# Fitting an antibody Fv to a DUF721 protein

The target is a bacterial DUF721 domain-containing protein.

Target sequence: MQKISGILSKLLKQYGLEGKMLEYTMADKWEAIVGNTIATHTCPAGIRYKKLYILVDSPVWVQEMSFYKDELIEKVNNYFGKKIINDVYLKTGNILNGK

Starting Fv, with each chain numbered sequentially: VH: QVQLQESGAGLVKPSETLSLTCGVAGGFDNFDTYSWIRQPPGKGLEWIGEIYLDGGTNYNPSLKSRVTISVDTSKSQFSLKLSSVTAADTAVYYCAREVMLSIDVFAFEYWGQGTLVTVSS VL: DIQMTQSPSILSASVGDRVTITCRASQSIGTALAWYQQKPGKAPTLVIYDASTRPSGVPSRFSGTESGTEFTLTISSLQPDDFATYYCQQSYSRKLTFGQGTKLEIK

Folding the sequences together gives this model.
Amino acid sequence: MQKISGILSKLLKQYGLEGKMLEYTMADKWEAIVGNTIATHTCPAGIRYKKLYILVDSPVWVQEMSFYKDELIEKVNNYFGKKIINDVYLKTGNILNGK
Amino acid sequence: QVQLQESGAGLVKPSETLSLTCGVAGGFDNFDTYSWIRQPPGKGLEWIGEIYLDGGTNYNPSLKSRVTISVDTSKSQFSLKLSSVTAADTAVYYCAREVMLSIDVFAFEYWGQGTLVTVSS
Amino acid sequence: DIQMTQSPSILSASVGDRVTITCRASQSIGTALAWYQQKPGKAPTLVIYDASTRPSGVPSRFSGTESGTEFTLTISSLQPDDFATYYCQQSYSRKLTFGQGTKLEIK
């Protein structure tokens, strides 16, 4: 199982697809990754160079999530079973277009 | 008005290092990435590489062994060094800012005016 | 590497014409495709992003469509300001690649 997962990951990197698959999974499973409360106020907006971009529906929630960045990084990486991100970028924006 | 501006020497000798700097008016934004793109005279555009504010880079594999892109956030600048240049490196060099335009959608909305660098013996 | 192949390389047309420029990706890239306009001596400017979306300030005569791996830029009624070189660019892969360009010339 571990060897098969490693082979798939290597093939995805070889064809430049790993980041795209992570983005699709992130969007599809967002509530399961971050929990209902955070998911209600946020939308994942892409992964680039191990940075997770997150749109947030208010400045209050940007402030709150900035306090918990390390926990968010751990939740995401734990869900995927490896370190896929090393930082989180937060910005207010319209999250309804991403849902 | 001017969001990005290239500066540096316009003439470089073969085998030496091409060095350019891009000033980012209004400062950096974490949501953007910053790139160098070049265009040989009469030819198309070639992406050289990009940099993130934490210093992380991705380079065009065909140039990777000769390219270094760096950022100085305190000066709102990022820079290009291309080593061991030849006449084939003669081009207009652009800095460009890739902006998130909507969820998971990015494009080069801002470009510098470009600077011609000539590699000549 | 994702290759972007544009056609035609040169297109001659008259003011008022409807023209199309095509760009074909060597693999599926979804909608991760942008179009840029470049006039001689000037930097490129963004005309279409996300395959079909016009940024603010771009005239409505510009439109983009996609079908599979084929992308088209259409100018519905050419104006004198539209004679330029057009480039497509994919952003599906982080090794960004441009098409080789299409020069739109006055007939």

The structures and outcomes here are all computed predictions, with no binding measurements behind them.

## The light-chain loops and CDR-H1

If light-chain R94P is made, the Fv is predicted to bind better. The starting design has no reliable placement on the target, whereas this variant settles with its CDR-L3 proline against target Y49. Proline may help by stiffening the loop and offering the tyrosine a compact nonpolar surface. The substitution is carried forward.

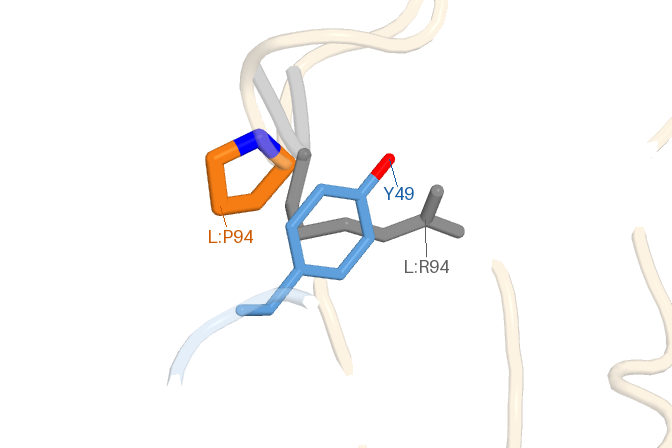
Light-chain R94P beside target Y49, with the old binder laid onto the new pose; in close-ups, old side chains are gray, new ones orange and target residues blue. These views use one predicted model apiece and draw its polar contacts as dashes; a bond that most other predictions lack is treated as absent in the text.

The combination of heavy-chain D29R+F31V and light-chain S93N badly hurts predicted binding. Beforehand, heavy-chain D29 forms a salt bridge with target K91, heavy-chain F31 lies against the target's strands, and light-chain S93 makes a backbone hydrogen bond to target Y49. Afterward, the Fv cannot be placed reliably. Charge reversal and loss of the ring are both plausible causes, but this step cannot separate the substitutions. All are dropped.

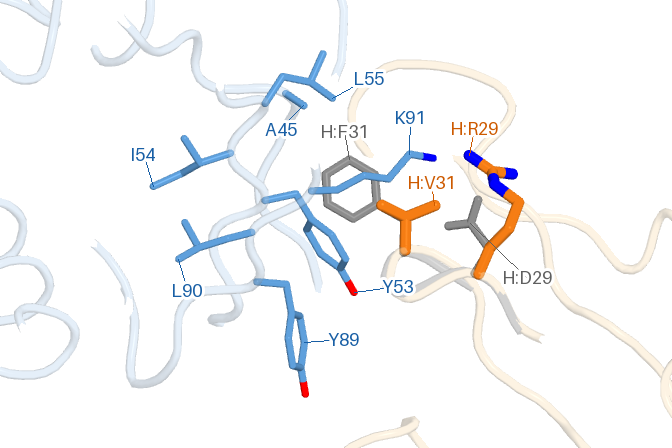
Heavy-chain D29R+F31V laid onto the earlier design's pose, near target Y53, L55, Y89 and K91.

For light-chain G30S, expected affinity is about level with the best design so far. The CDR-L1 glycine only grazes target Y15 and G16, while serine rests against target G16 and hydrogen-bonds to its backbone. The new bond may simply replace one with water. Glycine stays.

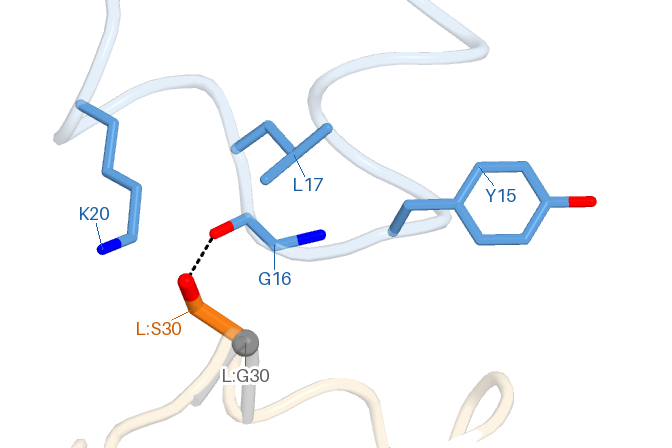
Light-chain G30S with target Y15, G16, L17 and K20.

## The heavy-chain loops and the target's strands

With heavy-chain L53Y, the Fv is expected to bind better. Leucine at this CDR-H2 position makes no consistent contact, but tyrosine reaches target Y89. Next door, heavy-chain Y52 gains a hydrogen bond to target Y53, although heavy-chain I103 loses its packing against target A45. The larger aromatic side chain seems to suit this tyrosine-bearing surface, and it is kept.

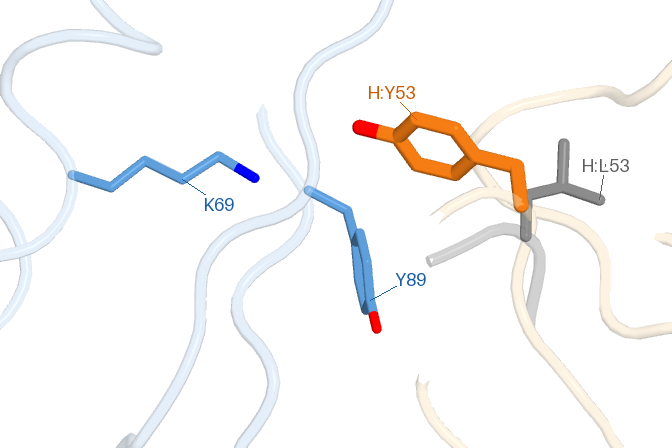
Heavy-chain L53Y with target K69 and Y89.

The heavy-chain F31I substitution sharply weakens modelled binding. The CDR-H1 phenylalanine nestles against target Y53, L55, Y89, L90 and K91; with isoleucine, no dependable complex emerges. Both residues are hydrophobic, which suggests that the site also needs the ring's size or flat shape. Phenylalanine stays.

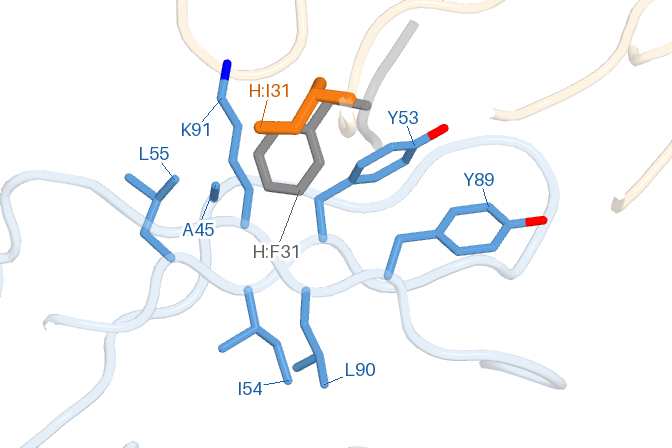
Heavy-chain F31I among target residues including Y53, L55 and Y89.

Predicted affinity after heavy-chain D104L shows no real departure from the best design so far. The CDR-H3 aspartate sits against target E23, putting like charges close together. Leucine instead contacts target G46 and I47, and heavy-chain I103 regains target A45. These changes look favorable, so the contacts do not explain the flat result. The substitution is not kept.

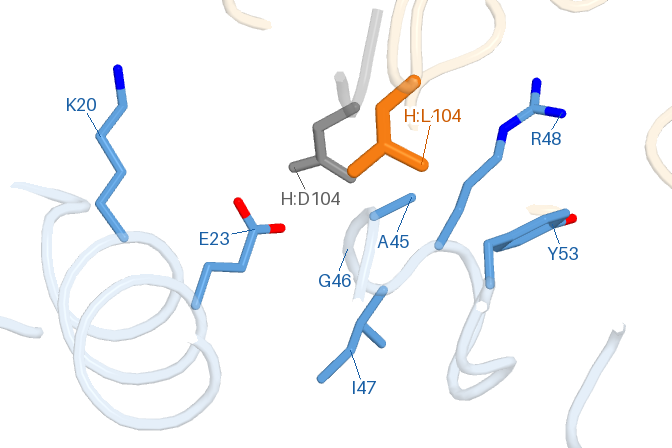
Heavy-chain D104L near target E23, A45, G46 and I47.

If heavy-chain G56S is made, predicted binding improves. The CDR-H2 glycine has no lasting contact, while serine brushes target K51 and Y89, and heavy-chain Y52 now leans on target Y53. With so little direct contact, the benefit may come from steadying the loop, since serine allows less backbone freedom than glycine. This variant becomes the best design so far.

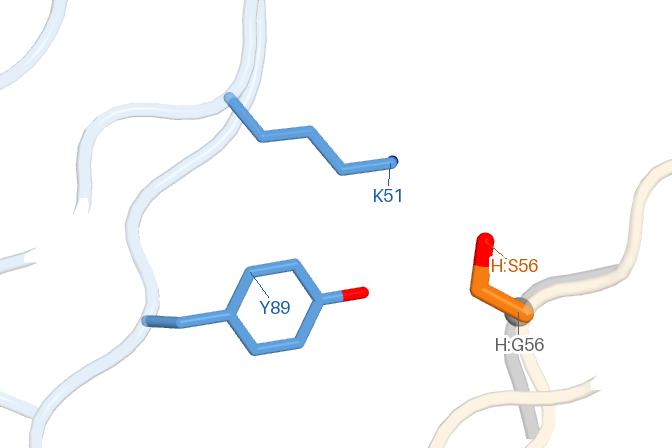
Heavy-chain G56S with target K51 and Y89.

The heavy-chain F31M substitution is very damaging to computed binding. Phenylalanine spans target A45, Y53 to L55 and Y89 to K91, whereas methionine leaves the Fv without a convincing position. A flexible nonpolar chain apparently cannot stand in for the ring any more than branched isoleucine can, and it is discarded.

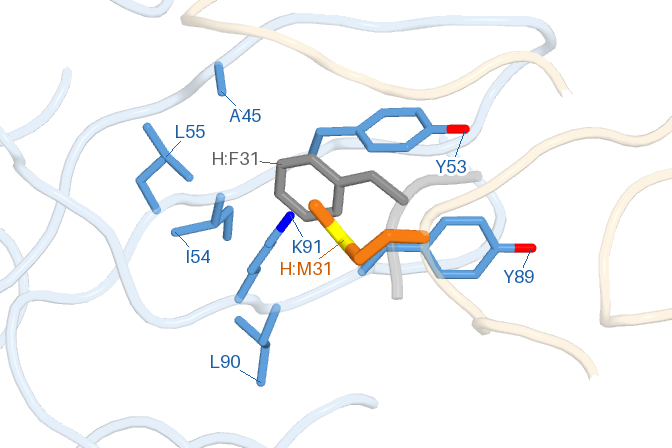
Heavy-chain F31M with target A45, Y53 to L55 and Y89 to K91.

## CDR-H3 and the neighboring CDR-L1

For heavy-chain E98R, expected affinity falls far below the best design so far. The CDR-H3 glutamate forms a salt bridge with target R48, and with arginine the binding geometry becomes uncertain. The likely reason is that an attraction gives way to repulsion between positive charges. Glutamate is retained.

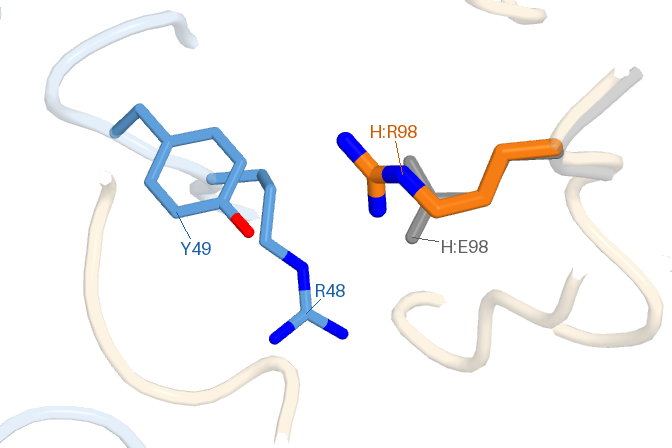
Heavy-chain E98R with target R48 and Y49.

With heavy-chain M100V, the Fv is predicted to bind far worse. Methionine extends from CDR-H3 to lie against target Y53, but the valine variant finds no trustworthy fit. Valine is shorter and branches next to the backbone, so it may fail to reach the ring or may distort the loop. Methionine stays.

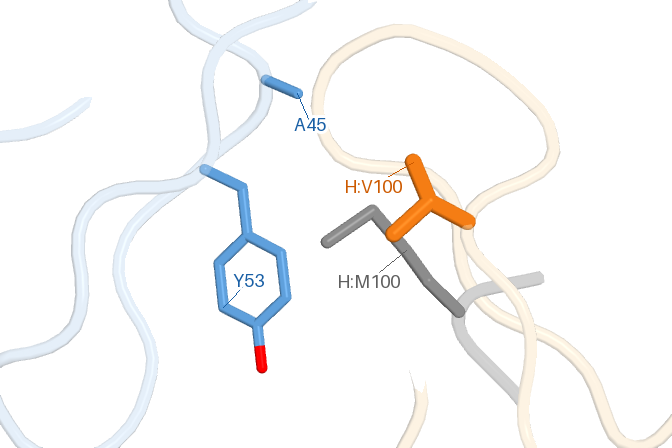
Heavy-chain M100V with target A45 and Y53.

The heavy-chain Y53L+M100I+I103M combination severely hurts modelled binding. In the best design so far, heavy-chain Y53 contacts target Y89, heavy-chain M100 contacts target Y53, and heavy-chain I103 skims target E23, A45 and G46. The variant has no credible placement. It undoes a helpful substitution and puts another beta-branched residue at position 100, though no single change can be blamed. None is kept.

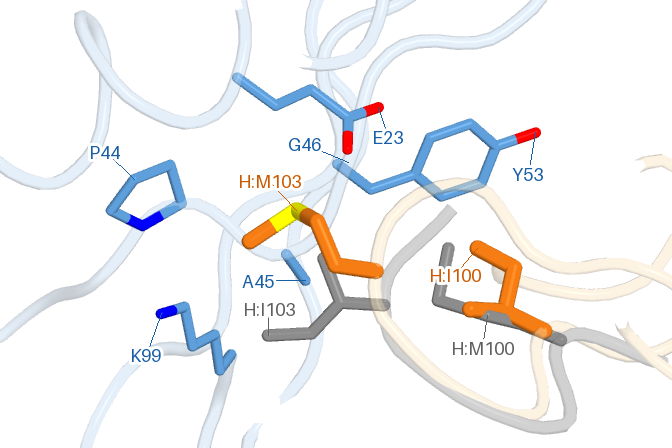
Heavy-chain M100I+I103M near target E23, A45, G46 and Y53.

Computed affinity with light-chain T31L is about the same as for the best design so far. The CDR-L1 threonine has only a glancing contact with target K20, and leucine has no persistent partner. This side chain appears to contribute little, and threonine remains.

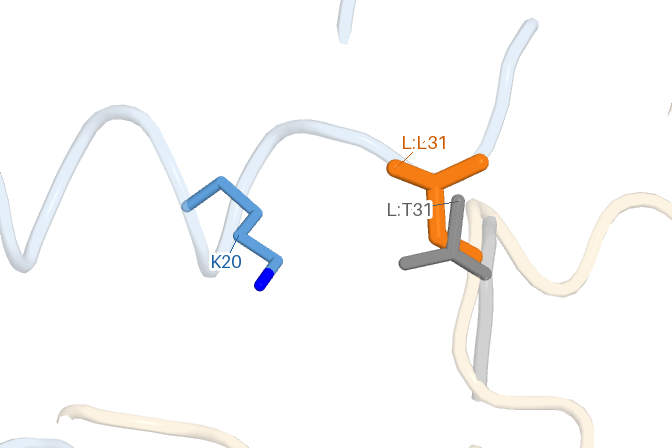
Light-chain T31L beside target K20.

## Around target A45, R48 and Y53

If heavy-chain M100L+D104G and light-chain S91D are made together, the Fv is expected to bind worse. Heavy-chain L100 gives up methionine's contact with target Y53 and only grazes target A45. Heavy-chain G104 trades the like-charge contact with target E23 for a backbone-to-backbone hydrogen bond with target A45. In CDR-L3, light-chain D91 exchanges serine's backbone hydrogen bond to target Y49 for a salt bridge with target R48.

The Fv also shifts. Heavy-chain Y52 leaves target Y53 and Y89 for target R48 and Y49, while heavy-chain D54 gains a salt bridge with target K51. The lost tyrosine contacts may outweigh the new polar ones, and the set is dropped.

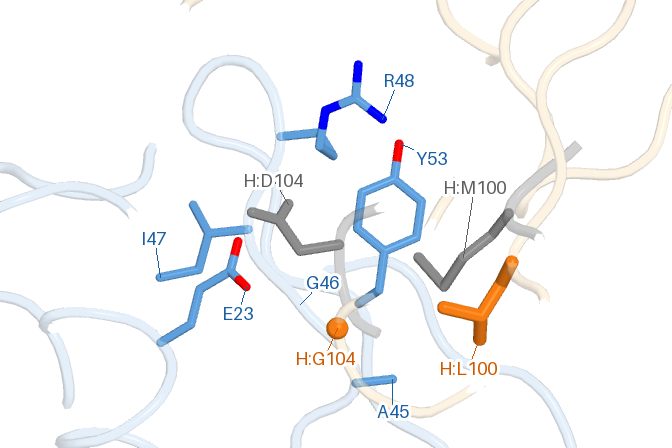
Heavy-chain M100L+D104G near target E23, A45, R48 and Y53.

The heavy-chain F31E substitution greatly reduces predicted binding. Phenylalanine's broad contact around target Y53, L55 and Y89 gives way to a complex with no settled arrangement. Glutamate lacks the ring and would be costly to bury on this largely nonpolar patch, and nearby target K91 apparently cannot compensate. Phenylalanine is retained.

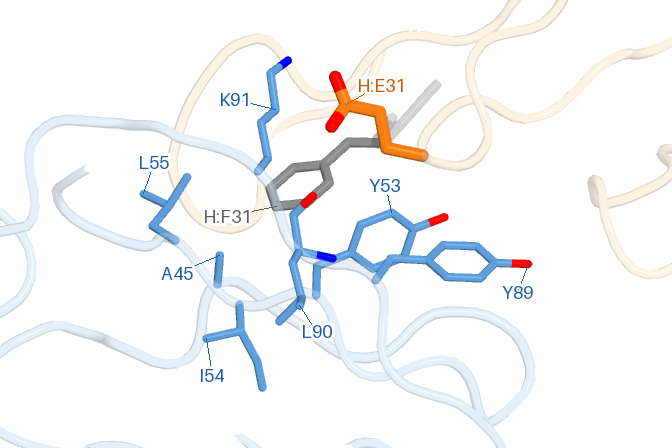
Heavy-chain F31E near target Y53, L55, Y89 and K91.

For heavy-chain D104G with light-chain S91D+K95H, predicted affinity rises far above the best design so far. Heavy-chain G104 again removes the charge beside target E23 and bonds to the backbone of target A45. Light-chain D91 forms its salt bridge with target R48, this time keeping the backbone hydrogen bond to target Y49. Light-chain position 95, in CDR-L3, makes no consistent contact as lysine or histidine. Elsewhere, heavy-chain M100 picks up target A45 and light-chain D50 gains a salt bridge with target K20, while heavy-chain Y52 loses its packing against target Y53.

Compared with the earlier step that shares D104G and S91D, this one both preserves heavy-chain M100 and adds light-chain H95. Either difference could account for the reversal, so no substitution earns the credit alone. All three are kept.

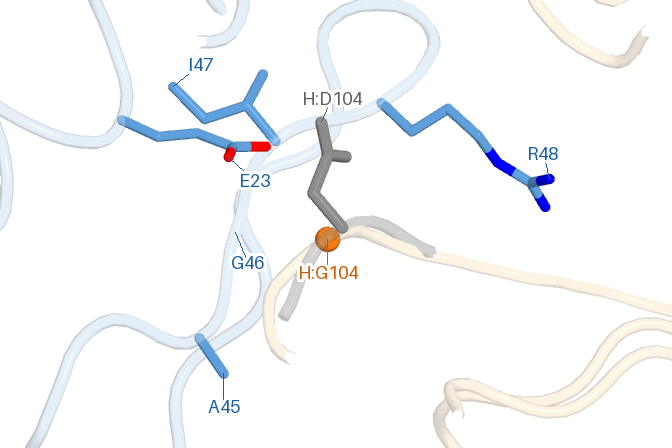
Heavy-chain D104G with target E23 and A45 to R48.

## The whole interface

The best design of the series carries heavy-chain L53Y+G56S+D104G and light-chain S91D+R94P+K95H. It is predicted to bind far better than the start, and its interface is modelled with confidence.

Final Fv: VH: QVQLQESGAGLVKPSETLSLTCGVAGGFDNFDTYSWIRQPPGKGLEWIGEIYYDGSTNYNPSLKSRVTISVDTSKSQFSLKLSSVTAADTAVYYCAREVMLSIGVFAFEYWGQGTLVTVSS VL: DIQMTQSPSILSASVGDRVTITCRASQSIGTALAWYQQKPGKAPTLVIYDASTRPSGVPSRFSGTESGTEFTLTISSLQPDDFATYYCQQDYSPHLTFGQGTKLEIK

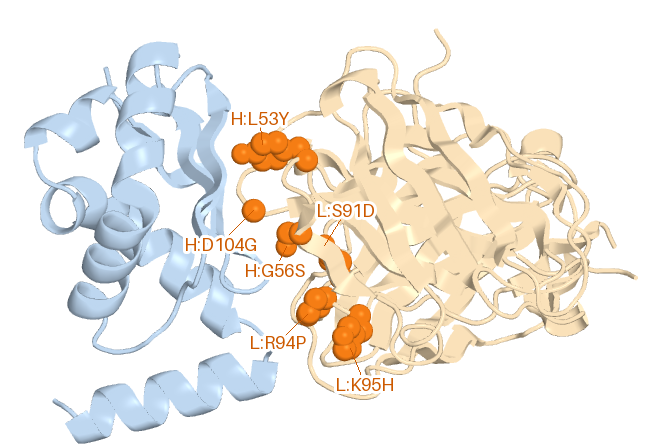
The final complex, with the target pale blue, the binder pale orange and side chains that differ from the start as orange spheres.

The predictions favor a binder that covers the target's strands with aromatic and nonpolar side chains. That means phenylalanine at heavy-chain 31, tyrosine at heavy-chain 53 against target Y89, and methionine at heavy-chain 100 against target A45 and Y53. Serine is preferred to glycine at heavy-chain 56, and proline to arginine at light-chain 94, beside target Y49.

Around this core, they favor acidic residues facing the target's positive charges. Heavy-chain E98, opposite target R48, is the one tested on its own. The best design also pairs light-chain D91 with target R48, heavy-chain D29 with target K91 and light-chain D50 with target K20. Glycine at heavy-chain 104 adds a backbone bond, and is favored in combination with light-chain D91 and H95.

Light-chain G30S and T31L offer little predicted gain, as does swapping heavy-chain D104 for leucine. The changes the predictions warn against are removing the ring at heavy-chain 31, reversing the charge at heavy-chain 98 and putting a shorter, branched side chain at heavy-chain 100.